Q: The target is the Sigma 54 modulation protein / S30EA ribosomal protein from an unclassified Candidatus Accumulibacter, possibly just one domain of it: MRMKIQIQIQVISLPRAAALRRHASAQIKAALLRFPDIVESVSVQLSDITGPDRGGVDKLCRTVIRFRHSALWLIEELGSDMHQVIDRAANRVQECVSRQASCRPT

The starting nanobody, numbered sequentially like the target: QVQLQESGGGLVQPGGSLRLSCAASGSIGRIYYNGWYRQTPGNQRELVATILADGRTAYADSLKGRFTISRENAENTVYLQMNSLKPEDTAIYYCKYETITGFAFLKDYWGQGTQVTVSS

In silico complex, binder last:
């Protein structure tokens, strides 16, 4: 029986939440594709930490990876464009998962 | 089952300084995100400062340069140093901790608040 990876994406006070959720989900799924058996869950929180009229570098993506052996990894990306922030976070997720997987076959 | 206690508030004259503290207690997992928020009557809570797990900080632009957030991990305590205080900084200040419980759920904890009053 195949183990499912639970992916949860929360968008907090951002416009176009459905589009952001879809983009983040696609990027996270792609990041996990090559190593589906070692990750139990991924939780993503997307937020604007200073509010819409404040400007600056204020888009935050927090990603928590739970591996099946109970290790937890927190990845935080901060920037001015939420799509770019999501993409950087997904790249770091892929790197994190790849490093964890490469330590296992001995 | 995390409790947060803010302290360090009070009455101060314009141009003065205060240092707020927020100590976490109770049975907790890991705390990854710390922030300070403030609220005036009739308004929403607004971000003042945040410190990320890797130590990067972010501030509301109007407060940049006057306030500094820091964290002491060994004591589960986050600080807000507030300098050059102005009457518009008068508010209830809240700390926020975010932690992971169960299956990687992000859980927010809020303090009870500490009053800061800046008046001549």

A: Every structure and effect described here comes from a computed prediction, and none is measured.

Q: Is A58V predicted to strengthen the nanobody's binding to the target?

A: Yes, predicted binding strengthens. In the binder's CDR2, Ala58 only grazes target Ile49, while valine lightly touches target Val57 and Leu78. A larger nonpolar side chain plausibly suits these greasy neighbours, though the contacts are faint. This design becomes the parent.

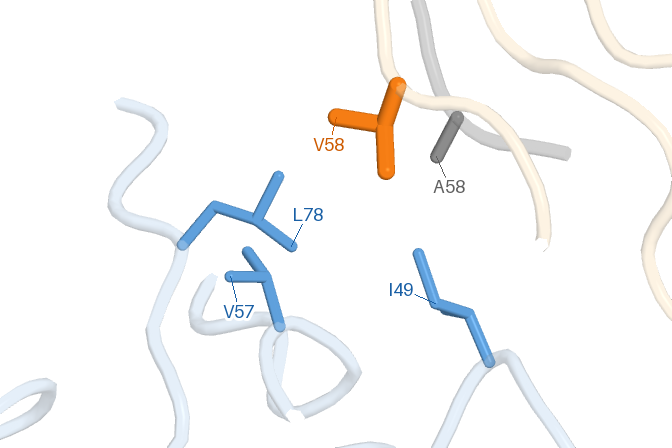
A58V beside target Ile49, Val57 and Leu78, with the old side chain gray, the new one orange and target residues blue. Throughout, dashed lines are the polar contacts of just the one model drawn; a bond that most other predictions lack is treated as absent in the text.

Q: Comment on whether I31T, D54E and L106M together favour or disfavour binding.

A: They do neither in the prediction. Binder position 31, in CDR1, has no lasting contact with either side chain. Glu54 in CDR2 keeps a negative charge near target Glu76, just as aspartate does. In CDR3, Leu106 rests against target Gln45 and Val64, whereas methionine lies against Arg62, apparently an even trade. The parent stays.

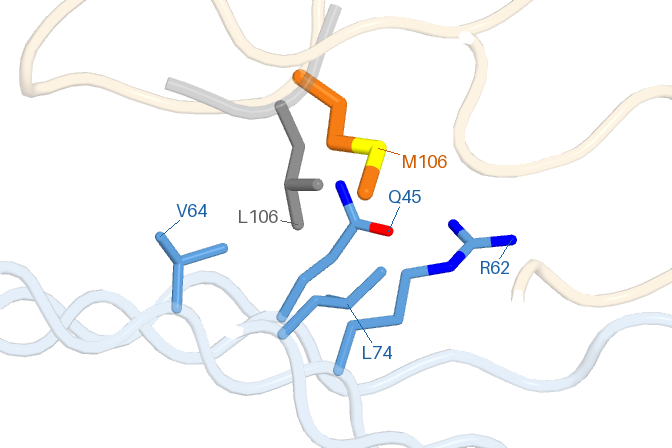
L106M with target Gln45, Arg62, Val64 and Leu74.

Q: Is E98I with A104T something I'd regret ordering, binding-wise?

A: Probably; predicted binding gets far worse. In the parent's CDR3, Glu98 forms a salt bridge with target Arg62, and Ala104 touches target Val64 while hydrogen bonding through its backbone to Ser43. The variant cannot be placed reliably on the target. Isoleucine cannot form that salt bridge, which may matter, but the mutations are not separated. Both are dropped.

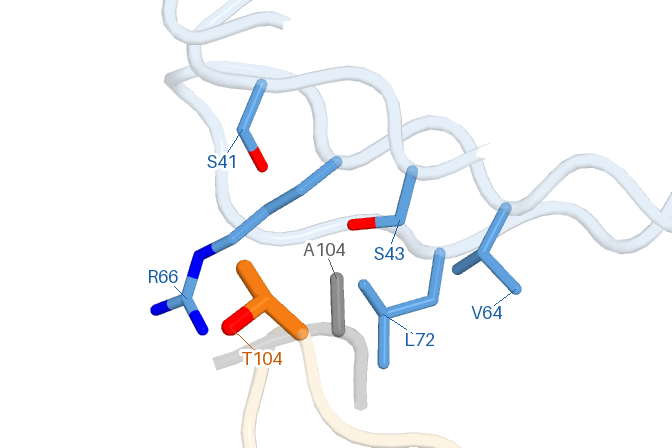
A104T laid onto the parent's pose, near target Ser43, Val64 and Arg66.

Q: Do F103G and A104G strengthen predicted binding?

A: No, it stays about the same. Binder Phe103 lies against target Glu40, Ser41 and Arg66, and glycine only brushes the latter two. Binder Gly104 loses the contact with target Val64 but keeps the backbone hydrogen bond to Ser43. These two side chains seem dispensable in this parent, which is retained.

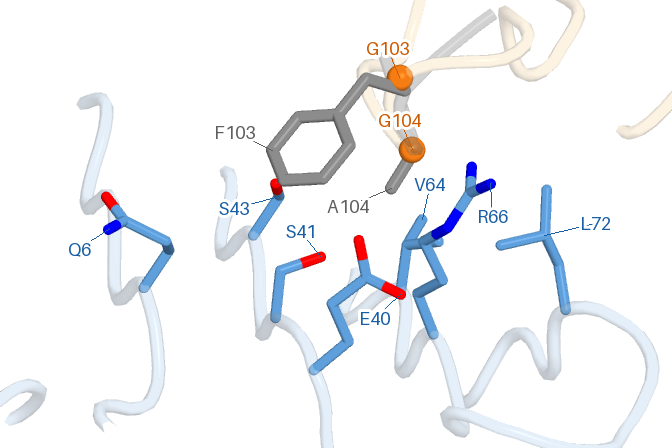
F103G and A104G near target Glu40, Ser41, Ser43, Val64 and Arg66.

Q: How about Y33E with L52F: favourable or unfavourable for binding?

A: Strongly unfavourable, by prediction. The parent's Tyr33, in CDR1, leans on target Arg62, and its Leu52, in CDR2, just reaches target Glu76. No dependable pose emerges for the variant. Glutamate might pair with arginine, but it removes an aromatic surface and adds negative charge not far from Glu76; the rigid phenylalanine could also fit poorly. Neither is kept.

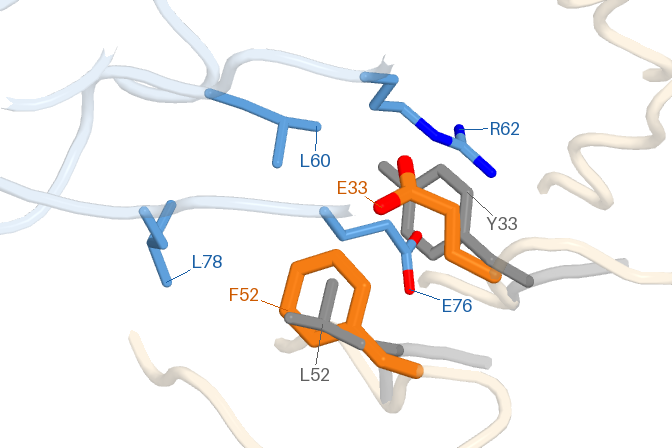
Y33E and L52F laid onto the parent's pose, with target Leu60, Arg62, Glu76 and Leu78.

Q: Would I regret ordering V58Q with A104L?

A: Probably; binding is expected to fall sharply, and the model finds no convincing arrangement for the complex. Glutamine puts a polar group where binder Val58 skims target Val57 and Leu78. Leucine adds bulk where binder Ala104 sits close to target Ser43 and Val64. Either could be responsible, and the parent stands.

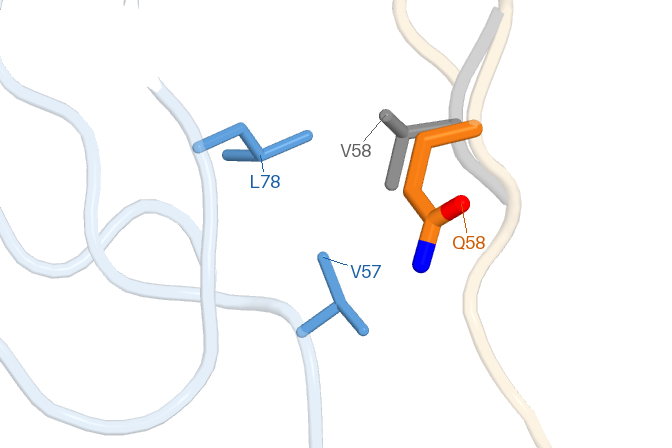
V58Q laid onto the parent's pose, beside target Val57 and Leu78.

Q: Does L52V alone strengthen binding?

A: No, predicted binding gets weaker. Binder Val52 actually sits more firmly against target Glu76 than leucine does, and binder Arg56 gains a contact with target Leu78, so the contacts don't explain the loss. The position may prefer a longer side chain without branching next to the backbone. Leucine stays.

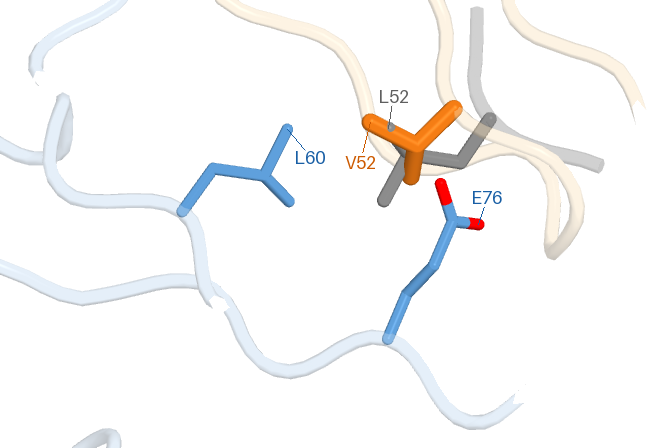
L52V with target Leu60 and Glu76.

Q: Comment on whether R30N with A104V favours binding.

A: The pair is predicted to make little difference. Binder Arg30, in CDR1, has only a glancing contact with target Leu72, and asparagine has no consistent one. Binder Val104 keeps neither alanine's backbone bond to target Ser43 nor its contact with Val64. The contacts leave this tolerance unexplained, but alanine is evidently not indispensable. The parent is unchanged.

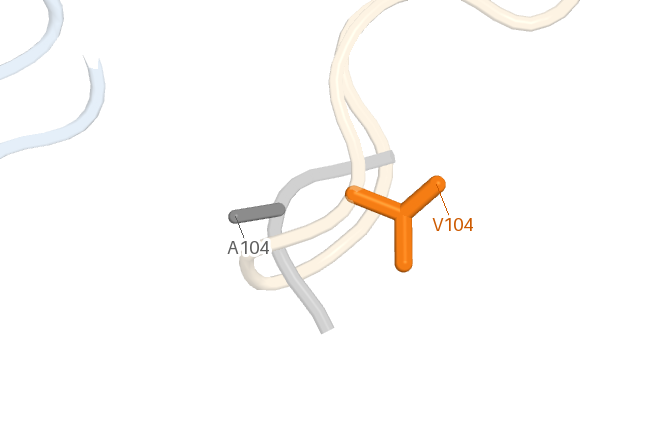
A104V with the old binder laid onto the new pose and no target residue near enough to draw.

Q: Is F103M with L106F an order I'd regret?

A: No, it improves predicted binding. Binder Met103 gives up most of phenylalanine's contacts and merely brushes target Arg66. Binder Phe106 keeps leucine's contacts with target Gln45 and Val64 and adds Arg62. A flat ring can cover more of these strands and lie along an arginine, making it the likelier contributor, though that is an inference. Both mutations enter the parent.

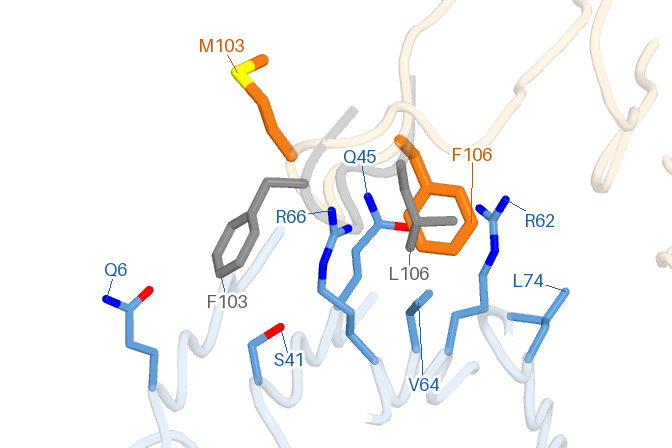
F103M and L106F with target Ser41, Gln45, Arg62, Val64 and Arg66.

Q: Do G102R and M103L strengthen binding?

A: Yes, the modelled binding is stronger. Binder Gly102 has a backbone hydrogen bond to target Arg66; arginine loses it and only grazes Arg66 and Leu72. Binder Leu103 touches target Arg66 lightly, as methionine does, and also Ser41. Elsewhere, binder Ile31 replaces Tyr32 against target Leu74, while binder Leu47 and Leu52 settle against target Ile49 and Glu76 respectively. The gain may come from this reseating. This is the new parent.

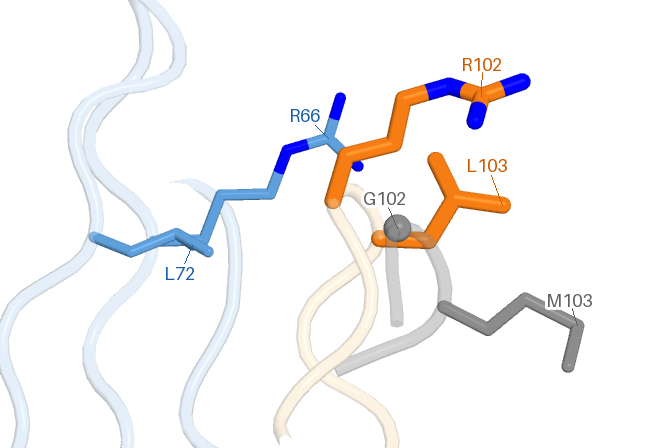
G102R and M103L near target Arg66 and Leu72.

Q: Does D54S favour or disfavour binding?

A: It disfavours predicted binding. Serine removes the like-charge pairing of binder Asp54 with target Glu76 and preserves the backbone hydrogen bond to that residue. However, binder Arg56 loses its hydrogen bond to the Glu76 backbone. An acidic side chain may help position Arg56, which would also fit the earlier tolerance of glutamate. Asp54 stays.

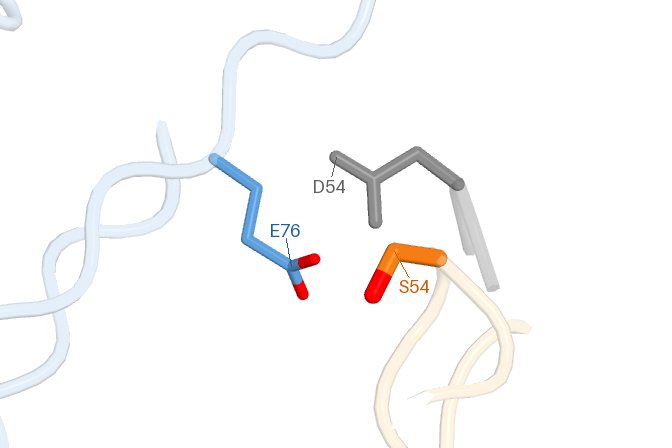
D54S beside target Glu76.

Q: Would I regret Y33W with I100V, binding-wise?

A: No, binding is predicted to improve. Binder Trp33 keeps tyrosine's contacts with target Arg62 and Leu74 and also reaches Glu76, touching it and forming a hydrogen bond. In CDR3, binder Ile100 sits against target Val64 and Leu74, while valine only skims Val64 and Leu72. The larger indole, with its NH donor, is the more plausible source of the gain. Both are carried forward.

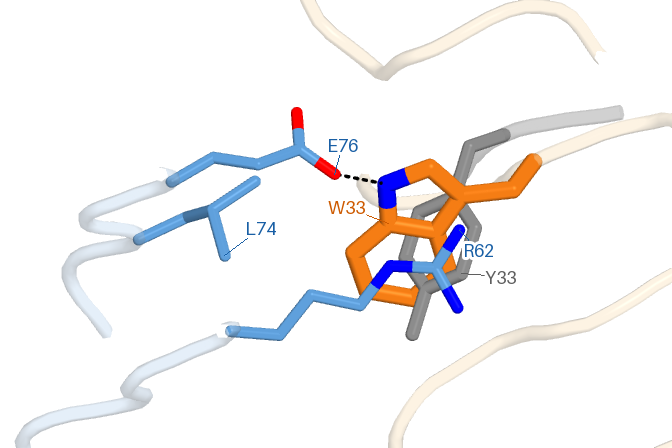
Y33W with target Arg62, Leu74 and Glu76.

Q: Do A53M and F106L strengthen binding?

A: No, predicted binding gets much weaker. In CDR2, binder Met53 keeps alanine's backbone bond to target Glu76 and adds contact with Leu74, and binder Arg102 gains a backbone bond to target Arg66. But binder Phe106 spans target Ser43, Val44, Gln45, Arg62 and Val64, and leucine retains only Gln45. Losing the ring probably drives the decline, although methionine may contribute. The parent stays.

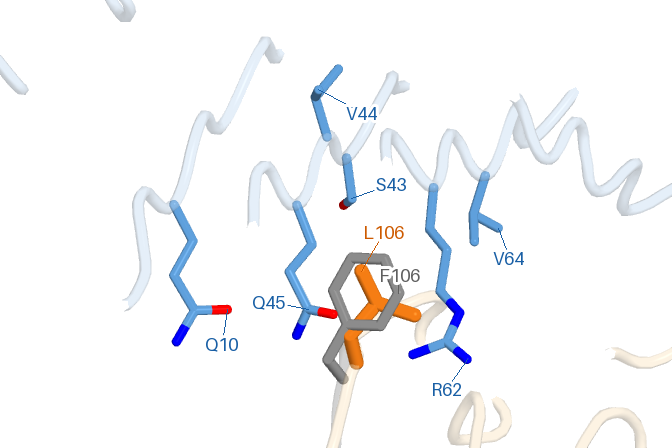
F106L with target Ser43, Val44, Gln45, Arg62 and Val64.

Q: Comment on what L52M, T101S and F105E together do to binding.

A: They favour it in the prediction. Binder position 52 shifts from target Leu60 to Glu76 and Leu78, perhaps because methionine is long and flexible. In CDR3, Ser101 grazes target Leu72 as threonine does, while Glu105 gives up phenylalanine's contact with target Gln8 and finds no stable partner. No mutation can be credited alone, and all three join the parent.

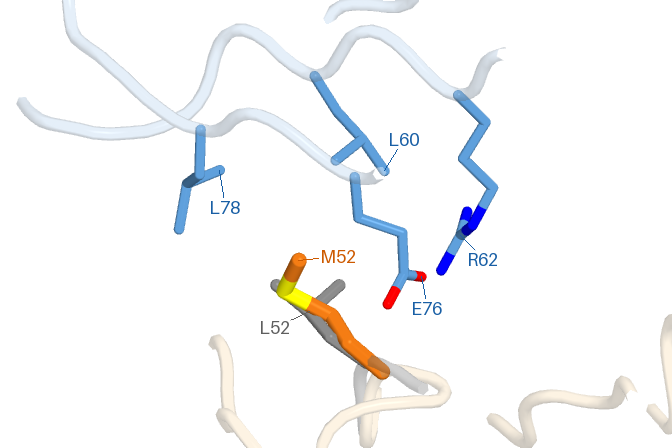
L52M with target Leu60, Arg62, Glu76 and Leu78.

Q: Is L103G with A104G something I'd regret ordering?

A: Probably; predicted binding gets worse. Binder Gly103 swaps a faint contact with target Arg66 for a backbone bond to Gln8. Binder Gly104 still bonds to target Ser43 but leaves Val64. Binder Trp33 regains a hydrogen bond to target Glu76, and binder Glu98 its salt bridge with target Arg62, both absent in this parent. Yet binder Phe106 loses target Arg62 and Val64, and binder Asp54 loses its backbone bond to Glu76. The same glycines were tolerated before, so they may matter now by unsettling Phe106. They are not kept.

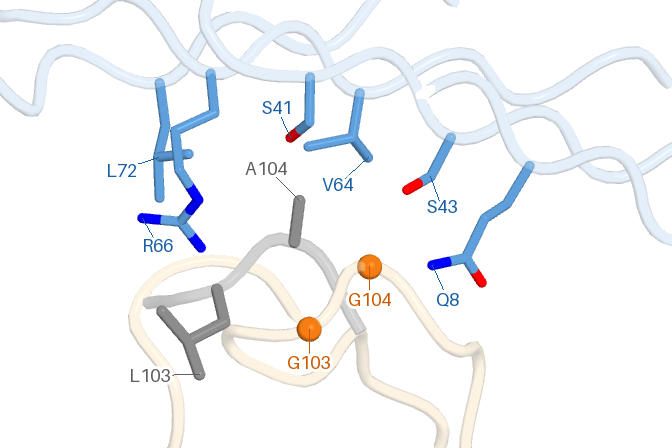
L103G and A104G near target Gln8, Ser43, Val64 and Arg66.

Q: Do Y59A, V100W and L103M strengthen binding?

A: No, computed binding is far weaker. Binder Ala59, in CDR2, and Met103 lose light contacts with target Thr50 and Arg66 respectively. Binder Trp100 keeps valine's contact with target Val64, adds Leu72, and touches and hydrogen bonds to Ser43. Binder Trp33 and Glu98 also gain contacts with target Glu76 and Arg62 respectively. However, the backbone bonds from binder Ala104 to target Ser43 and binder Asp54 to target Glu76 disappear, as does binder Ile31's contact with target Leu74. The bulky Trp100 may displace the loops, though it is not tested alone. The parent stays.

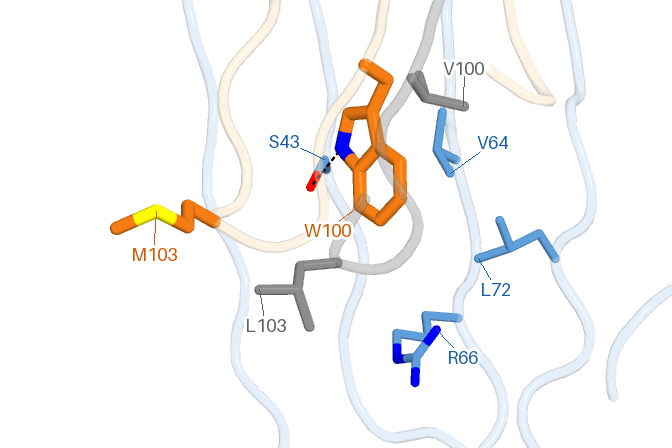
V100W and L103M near target Ser43, Val64, Arg66 and Leu72.

Q: Which design is best overall?

A: The one carrying Y33W, L52M, A58V, I100V, T101S, G102R, F103L, F105E and L106F. Its predicted binding is far better than the start's, with a confidently modelled interface: QVQLQESGGGLVQPGGSLRLSCAASGSIGRIYWNGWYRQTPGNQRELVATIMADGRTVYADSLKGRFTISRENAENTVYLQMNSLKPEDTAIYYCKYETVSRLAEFKDYWGQGTQVTVSS

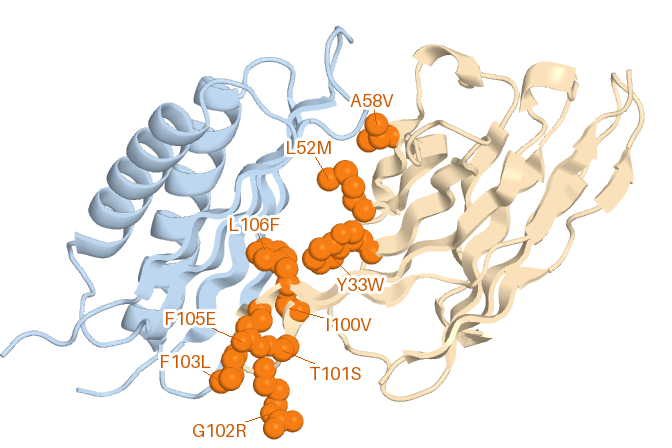
The final complex, with the target pale blue, the binder pale orange and side chains that differ from the start as orange spheres.

Q: What does this target want from a binder?

A: The predictions favour aromatic cover for its exposed strands: binder Trp33 against target Arg62 and Leu74, and binder Phe106 across target Ser43 to Gln45, Arg62 and Val64. Around these they favour nonpolar side chains of modest size, with binder Ile31 at target Leu72 and Leu74, Val100 at Val64, Met52 at Glu76 and Leu78, Val58 at Ile49 and Leu78, and framework Leu47 at Ile49 and Thr50.

They also favour keeping the backbone-mediated hydrogen bonds from binder Ala53, Asp54 and Arg56 to target Glu76, despite Asp54's like charge. Binder Ala104, bonded to target Ser43, is the safest choice at its position, while position 103 accepts varied side chains.

On their own, valine at binder position 52 and serine at 54 lower predicted binding. Designs that remove the ring at 33 or 106, put glutamine at 58 or put tryptophan at 100 fare far worse, though each carries other mutations. Extra contacts are no guarantee of a predicted gain when the central packing or backbone bonds give way.